Researcher: The target is a DUF2281 domain-containing protein, with this sequence: MNEDNSKRIWAYMQKAGDRLAGKLPPSRHHPKGRNPYAHIAICVRSKFEMTYKEIPDERIDEVIEYIEHLVQNPS

The starting design is a 91-residue minibinder: SEKEKEELIYEILDIFSIVLSNKELKELKNKINSKKGKPPKIFKSSAIKILSKLVSIEQLKQAKKLVKGYKSESKRKFLKKLFKEAIKAKQ

Backbone model:
């Protein structure tokens, strides 16, 4: 992504993390709860096989849609 | 405790999954898990060196903003200080 789109996605990811706060169950390595901001980034990296900054600009709508899915389906 | 220190390692890796490429994250994981037991006080000093070499000041500043996602105040303070010291080491 170019710098402007990277900042837009970063801001969207932070707001999505705010929406997920307190809704993520604990995990084996995070028994006191998971960081929702890290969770979103890990899922995006897993889905697209690259960090959000490396995703092509033409795929930005796919990234936003997937993040919205993550917020609607906390797991 | 030992368990809490291990949790901090995973929390650091989770935060940097946001800002690092796949190659950088793999290298960070290798250096943090670089064998021979656990890293109590030495881990902090080693982590500062590793982070200052592998990540940019911008990446460290972004990571520092995400510390707010942890509920534990002691975790937040520790991680904020760790990232602040890594930024200083690069300047």
């Amino acid at each position: 992504m170019n710098e402007d789109n990277s900042k837009r996605i970063w801001a969207y990811m932070q707001k999505a993390g705010d929406r997920l706060a307190g809704k993520l169950p604990p995990s084996r390595h995070h028994p006191k709860g998971r960081n929702p901001y890290a969770h979103i980034a890990i899922c995006v990296r897993s889905k697209f096989e690259m960090t959000y900054k490396e995703i092509p600009d033409e795929r930005i709508d796919e990234v936003i849609e997937y993040i919205e899915h993550l917020v609607q389906n906390p797991s | 405790s030992e368990k809490e220190k291990e949790e901090l390692i995973y929390e650091i890796l989770d935060i940097f999954s946001i800002v690092l490429s796949n190659k950088e994250l793999k290298e960070l994981k290798n250096k943090i898990n670089s064998k021979k037991g656990k890293p109590p006080k030495i881990f902090k000093s080693s982590a500062i060196k590793i982070l200052s070499k592998l990540v940019s000041i911008e990446q460290l500043k972004q990571a520092k903003k995400l510390v707010k996602g942890y509920k534990s105040e002691s975790k937040r303070k520790f991680l904020k200080k760790l990232f602040k010291e890594a930024i200083k080491a690069k300047q």

Where do they meet?

Modeller: Every structure and outcome here is a computed prediction, with no binding measurement behind it. The site combines target helices bearing W10, Y37, A38, A41, I42, R45 and K53 with a loop running from H29 to N35.

From binder helix 1, I18 rests against target W10, A38 and A41, while E7, Y10 and D14 meet the target loop. Binder S17, L20 and N22 hydrogen-bond to target R45. From binder helix 4, Q62, L66 and K68 lie around target W10 and Y37.

Researcher: What does the edit L54S do?

Modeller: Binder L54, in helix 3, has no consistent contact with the target. The edit is predicted to be harmless but no improvement, so the starting design remains the incumbent, the best so far. Serine makes no lasting contact either, and a new hydrogen bond from binder Y10 to target H29 brings no evident benefit.

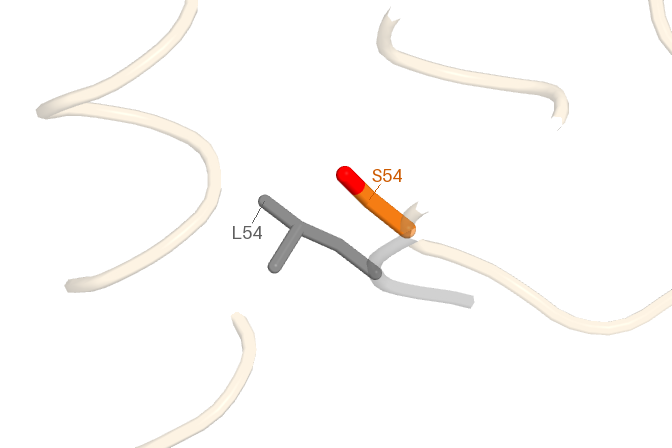
The binder edit L54S, with the old side chain gray and the new one orange; target residues, blue in other close-ups, are too distant to appear. Each close-up shows one of several predicted models, with close polar atoms joined by dashes; only those that persist from model to model count as bonds in the text.

Researcher: And Y70N?

Modeller: Y70 sits in a binder loop, against target N35. The variant scores above the start and becomes the incumbent. Asparagine only grazes N35, but binder E11 now hydrogen-bonds to that residue, and binder K71 settles against target G33. Removing the bulky ring may let these other side chains reach the target loop.

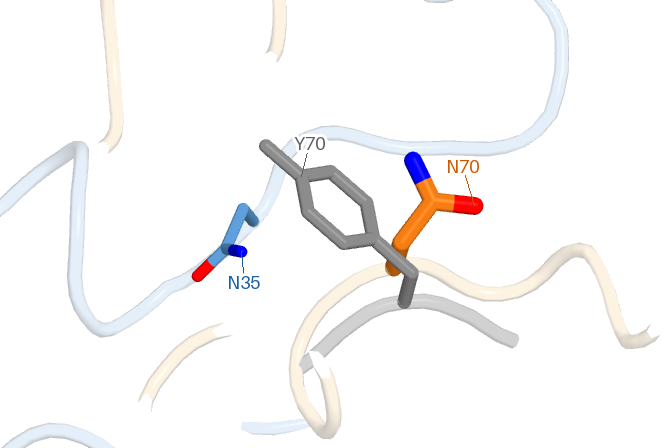
Binder edit Y70N beside target N35.

Researcher: What happens with L66A?

Modeller: In binder helix 4, L66 touches target W10 and Y37 and makes a backbone hydrogen bond to target N35. Predicted affinity increases, and the edit is kept. Alanine retains the backbone bond but gives up the aromatic contacts, while binder I18 gains contact with Y37. A smaller side chain perhaps lets the helices seat more comfortably.

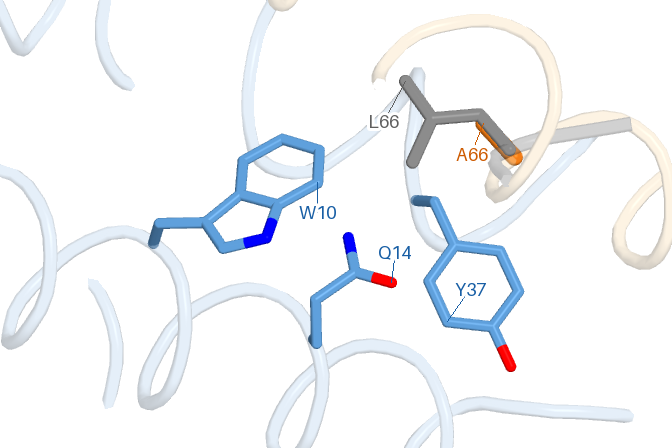
Binder edit L66A with target W10, Q14 and Y37.

Researcher: How about K71A?

Modeller: This binder loop lysine lies along target K32 and G33. The variant underperforms in silico and is dropped. Alanine still touches K32 but loses G33, which suggests that lysine's reach is useful.

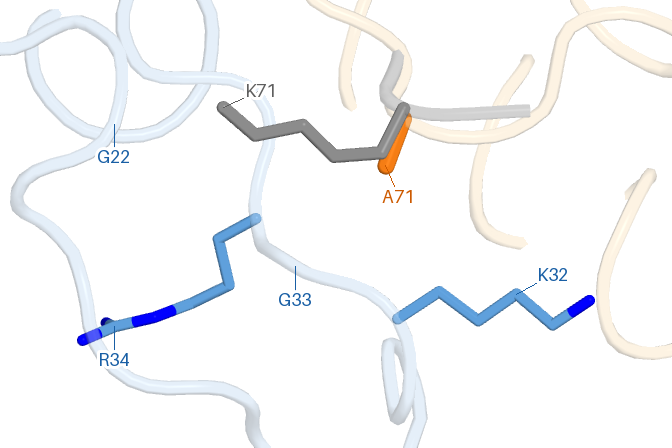
Binder edit K71A near target G22, K32, G33 and R34.

Researcher: What comes of D14M?

Modeller: D14, in binder helix 1, hydrogen-bonds to target H30 and leans on target I42. The variant is expected to be a much weaker binder, so aspartate stays. No reliable bound arrangement emerges, leaving the new contacts unknown. Methionine is longer and lacks the carboxylate, so it probably cannot replace the bond to histidine.

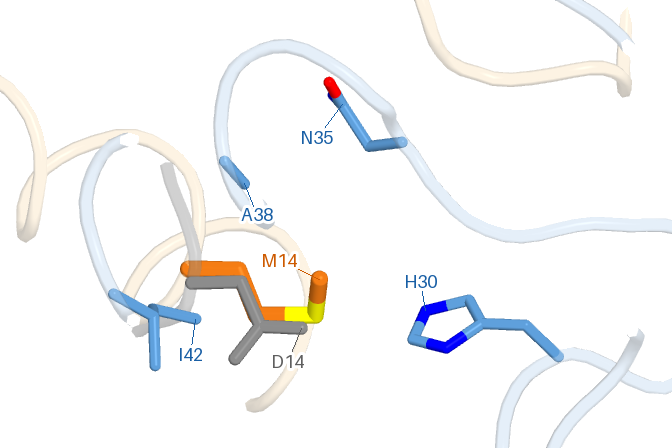
Binder edit D14M among target H30, N35, A38 and I42.

Researcher: And the trial of K65A?

Modeller: K65, in binder helix 4, only brushes target W10 and Q14. Predicted affinity is essentially unchanged, and the incumbent stands. Alanine is just as peripheral, so the lysine seems to contribute little. Binder Q62 picks up a hydrogen bond to target Y52, to no clear advantage.

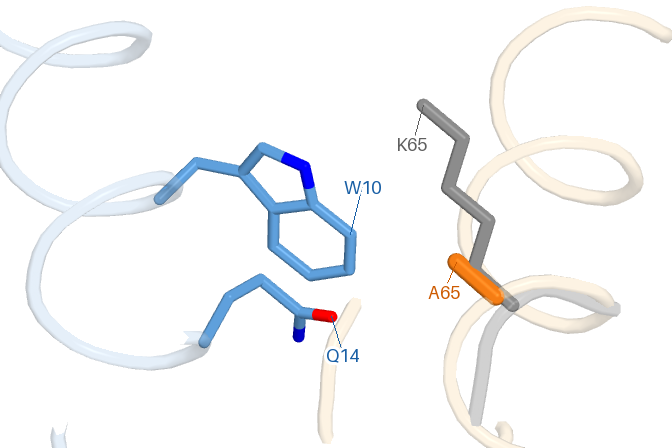
Binder edit K65A beside target W10 and Q14.

Researcher: How does G69L fare?

Modeller: G69, at the end of binder helix 4, lightly touches target R34, N35, P36 and Y37. The variant scores far below the incumbent and is discarded. It cannot be placed on the target with confidence. Glycine has no side chain, and the likely explanation is that leucine finds no room so close to the target.

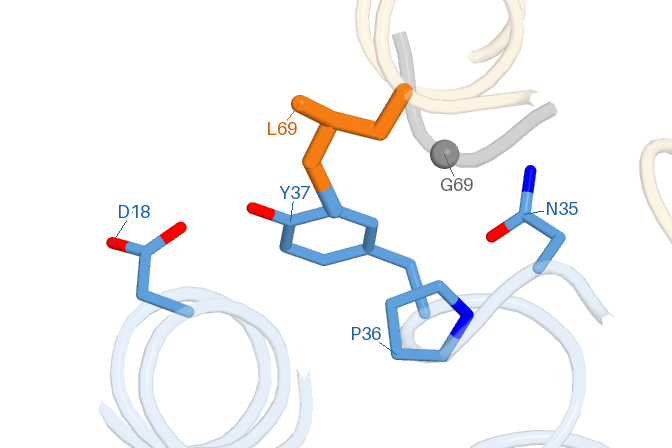
Binder edit G69L with target D18, N35, P36 and Y37.

Researcher: What about Q59D?

Modeller: Q59, also in binder helix 4, has no stable partner on the target. This variant is expected to be a much stronger binder and takes over as incumbent. Aspartate forms a salt bridge with target K53, and binder Q62 gains a hydrogen bond to target Y52. That bond also appears with K65A without benefit, so the charge pairing is the likelier cause.

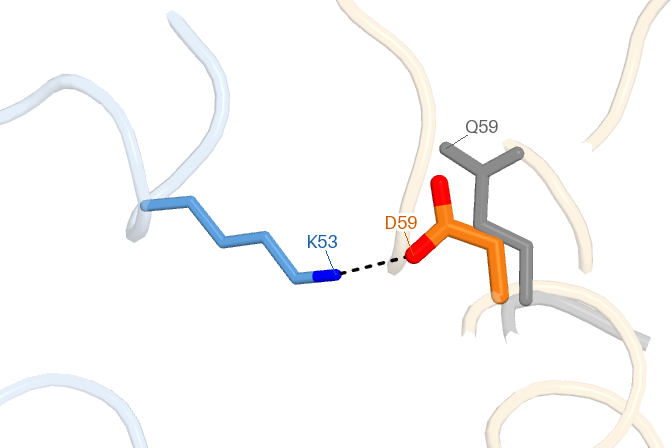
Binder edit Q59D beside target K53.

Researcher: What does K68R change?

Modeller: K68, in binder helix 4, rests against target Y37. The edit is predicted to be very harmful, and lysine is retained. Yet arginine keeps that packing, hydrogen-bonds to target Q14 and Y37, and forms a salt bridge with target D18. Binder Q62 loses its bond to target Y52, but the contacts do not explain so large a decline. More interactions need not mean a better design.

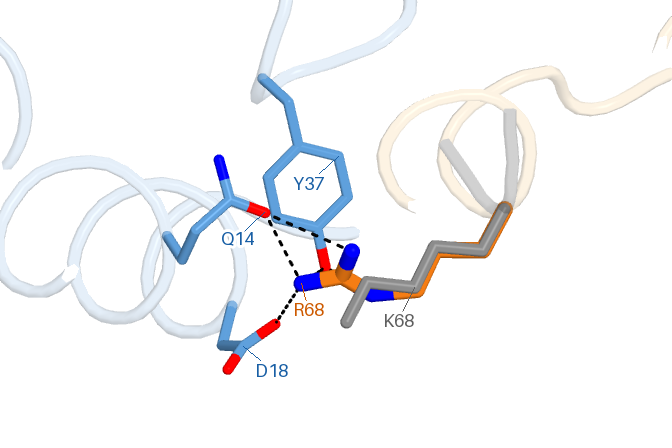
Binder edit K68R with target Q14, D18 and Y37.

Researcher: And E11Y?

Modeller: E11, in binder helix 1, carries the hydrogen bond to target N35 that arrives with Y70N. Predicted affinity decreases sharply, so the edit is rejected. The variant has no dependable modelled placement. A large ring may both disrupt that bond and crowd the target loop.

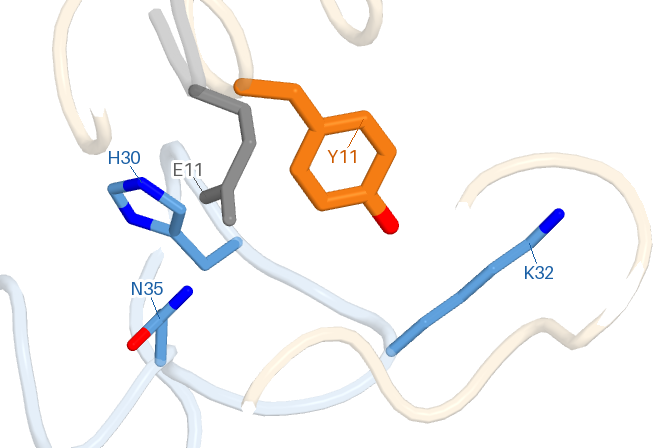
Binder edit E11Y near target H30, K32 and N35.

Researcher: What is the effect of S72D?

Modeller: S72 is a binder loop residue without a persistent target contact. The edit is predicted to be helpful and joins the incumbent. Aspartate lies against target K32 and forms a salt bridge with it, while binder E11 gains contact with target H30. As at position 59, giving a target lysine an acidic partner plausibly accounts for the gain.

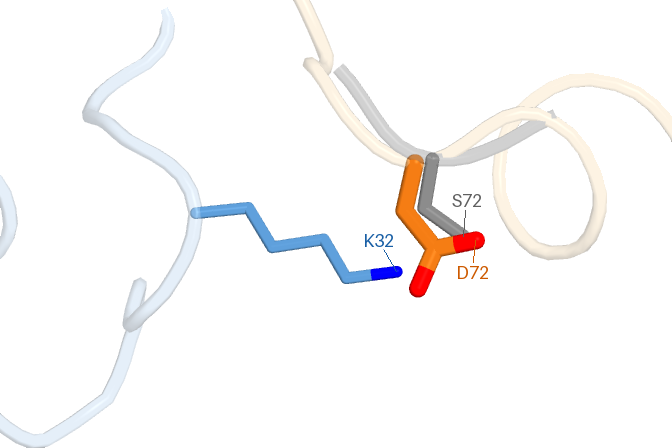
Binder edit S72D beside target K32.

Researcher: Returning to binder position 71, what about K71I?

Modeller: The lysine still lies along target K32 and G33. Isoleucine underperforms badly in silico and is not adopted. It keeps both contacts, while binder I18 gains contact with target Y37 and loses a backbone hydrogen bond to target T51. Since alanine also falls short, lysine's charge or flexible length may matter, though the local contacts do not settle this.

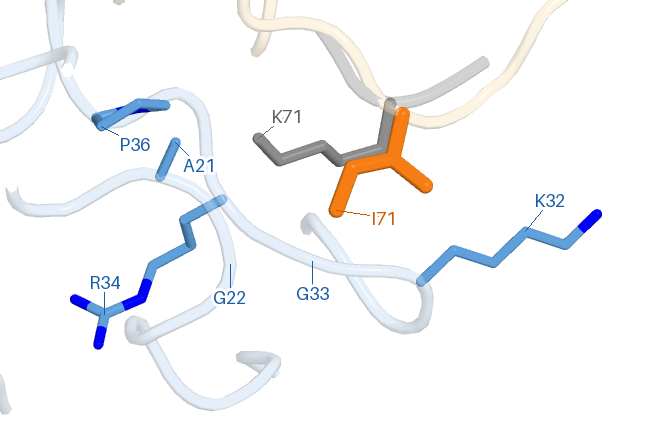
Binder edit K71I among target A21, G22, K32, G33, R34 and P36.

Researcher: How does Y10F compare?

Modeller: Y10, in binder helix 1, sits against target H29. The variant scores far below the incumbent, so tyrosine stays. Phenylalanine keeps that contact, and binder E58 even ceases to sit near the like-charged target E3. The missing hydroxyl apparently matters, but the contacts do not show why.

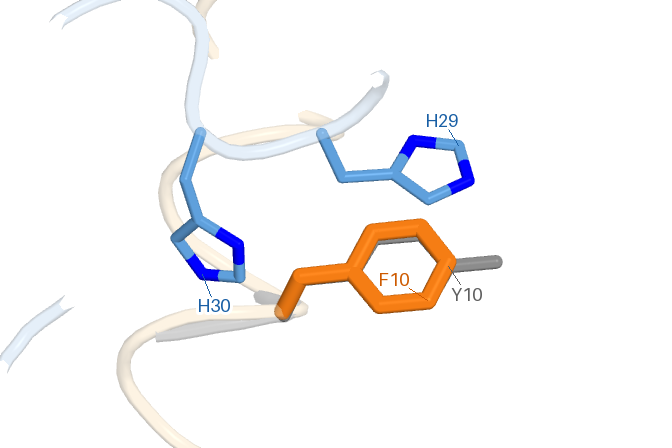
Binder edit Y10F beside target H29 and H30.

Researcher: What happens in the S21Y trial?

Modeller: S21, in the loop between binder helices 1 and 2, skims target R45, T51 and E54. The edit is predicted to be severely harmful and is left out. No trustworthy complex is predicted. Tyrosine may be too large for this turn, where the flanking binder residues L20 and N22 hold target R45.

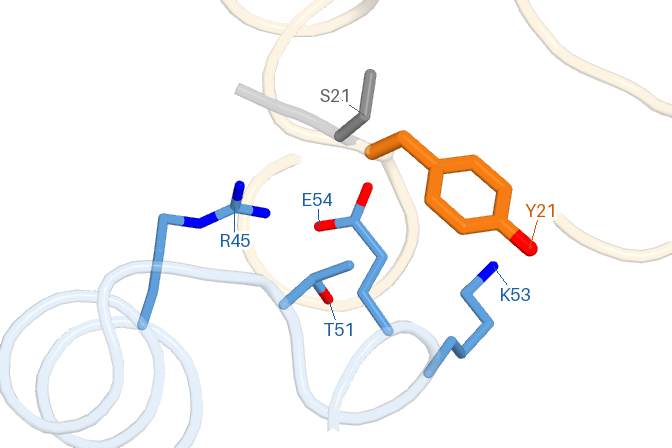
Binder edit S21Y with target R45, T51, K53 and E54.

Researcher: And A66V?

Modeller: A66, in binder helix 4, contributes its backbone hydrogen bond to target N35. Predicted affinity decreases greatly, and alanine remains. Valine keeps the bond and touches target W10 and Y37, as leucine does, while binder E58 is no longer close to target E3. Both larger residues lose to alanine, suggesting that bulk against these rings hinders the overall fit.

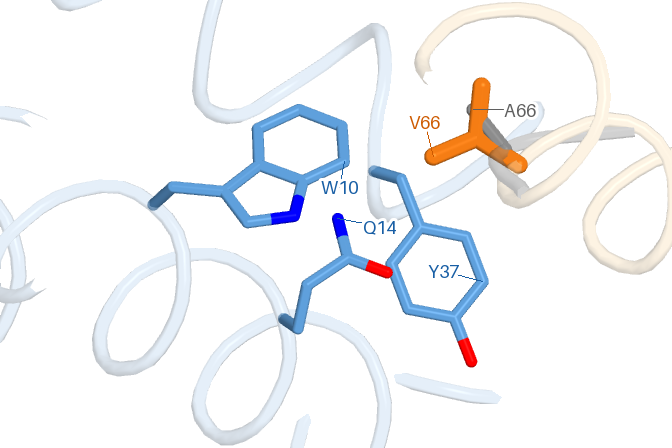
Binder edit A66V with target W10, Q14 and Y37.

Researcher: What does G69L do on the present incumbent?

Modeller: Binder G69 still makes only glancing contact with target R34 through Y37. The variant is again expected to be a far weaker binder, and glycine is kept. Once more no convincing bound position is found, so the added salt bridges apparently cannot offset the presumed crowding.

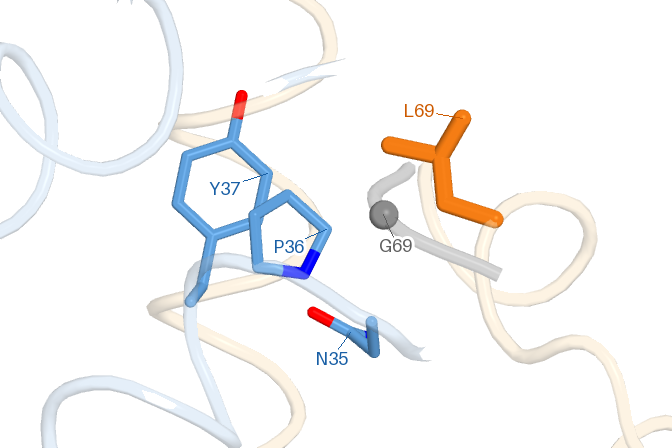
Binder edit G69L, laid onto the earlier design's pose, with target N35, P36 and Y37.

Researcher: Which design comes out best overall?

Modeller: The one carrying Q59D+L66A+Y70N+S72D, which far outperforms the start in silico and has a confidently predicted interface. Its sequence is: SEKEKEELIYEILDIFSIVLSNKELKELKNKINSKKGKPPKIFKSSAIKILSKLVSIEDLKQAKKAVKGNKDESKRKFLKKLFKEAIKAKQ

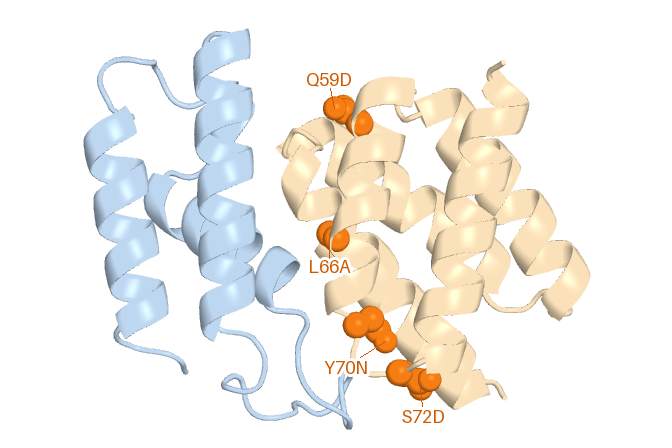
The whole final complex, with the target pale blue, the binder pale orange and the side chains that differ from the start as orange spheres.

Researcher: What does this target want from a binder?

Modeller: The predictions favor a hydrophobic centre surrounded by well-placed polar groups. Binder I18 covers target W10, A38 and A41. Binder Q62 meets target W10, Y52 and K53, and binder S17, L20 and N22 hold target R45. These roles come from the modelled structure alone, since no trial varies them.

Around that centre, the predictions favor acidic binder residues: D59 and D72 to pair with target K53 and K32, and E11 and D14 to hydrogen-bond with target N35 and H30. Where the binder passes close to the target, they favor small side chains, with serine at 21, alanine at 66, glycine at 69 and asparagine over tyrosine at 70. They also favor keeping binder Y10 against target H29, binder K68 against target Y37, and binder K71 along target K32 and G33.

They argue against adding bulk at the close approaches, trading the hydrogen-bonding acids for large, less polar side chains, or assuming that conservative edits such as Y10F and K68R are safe.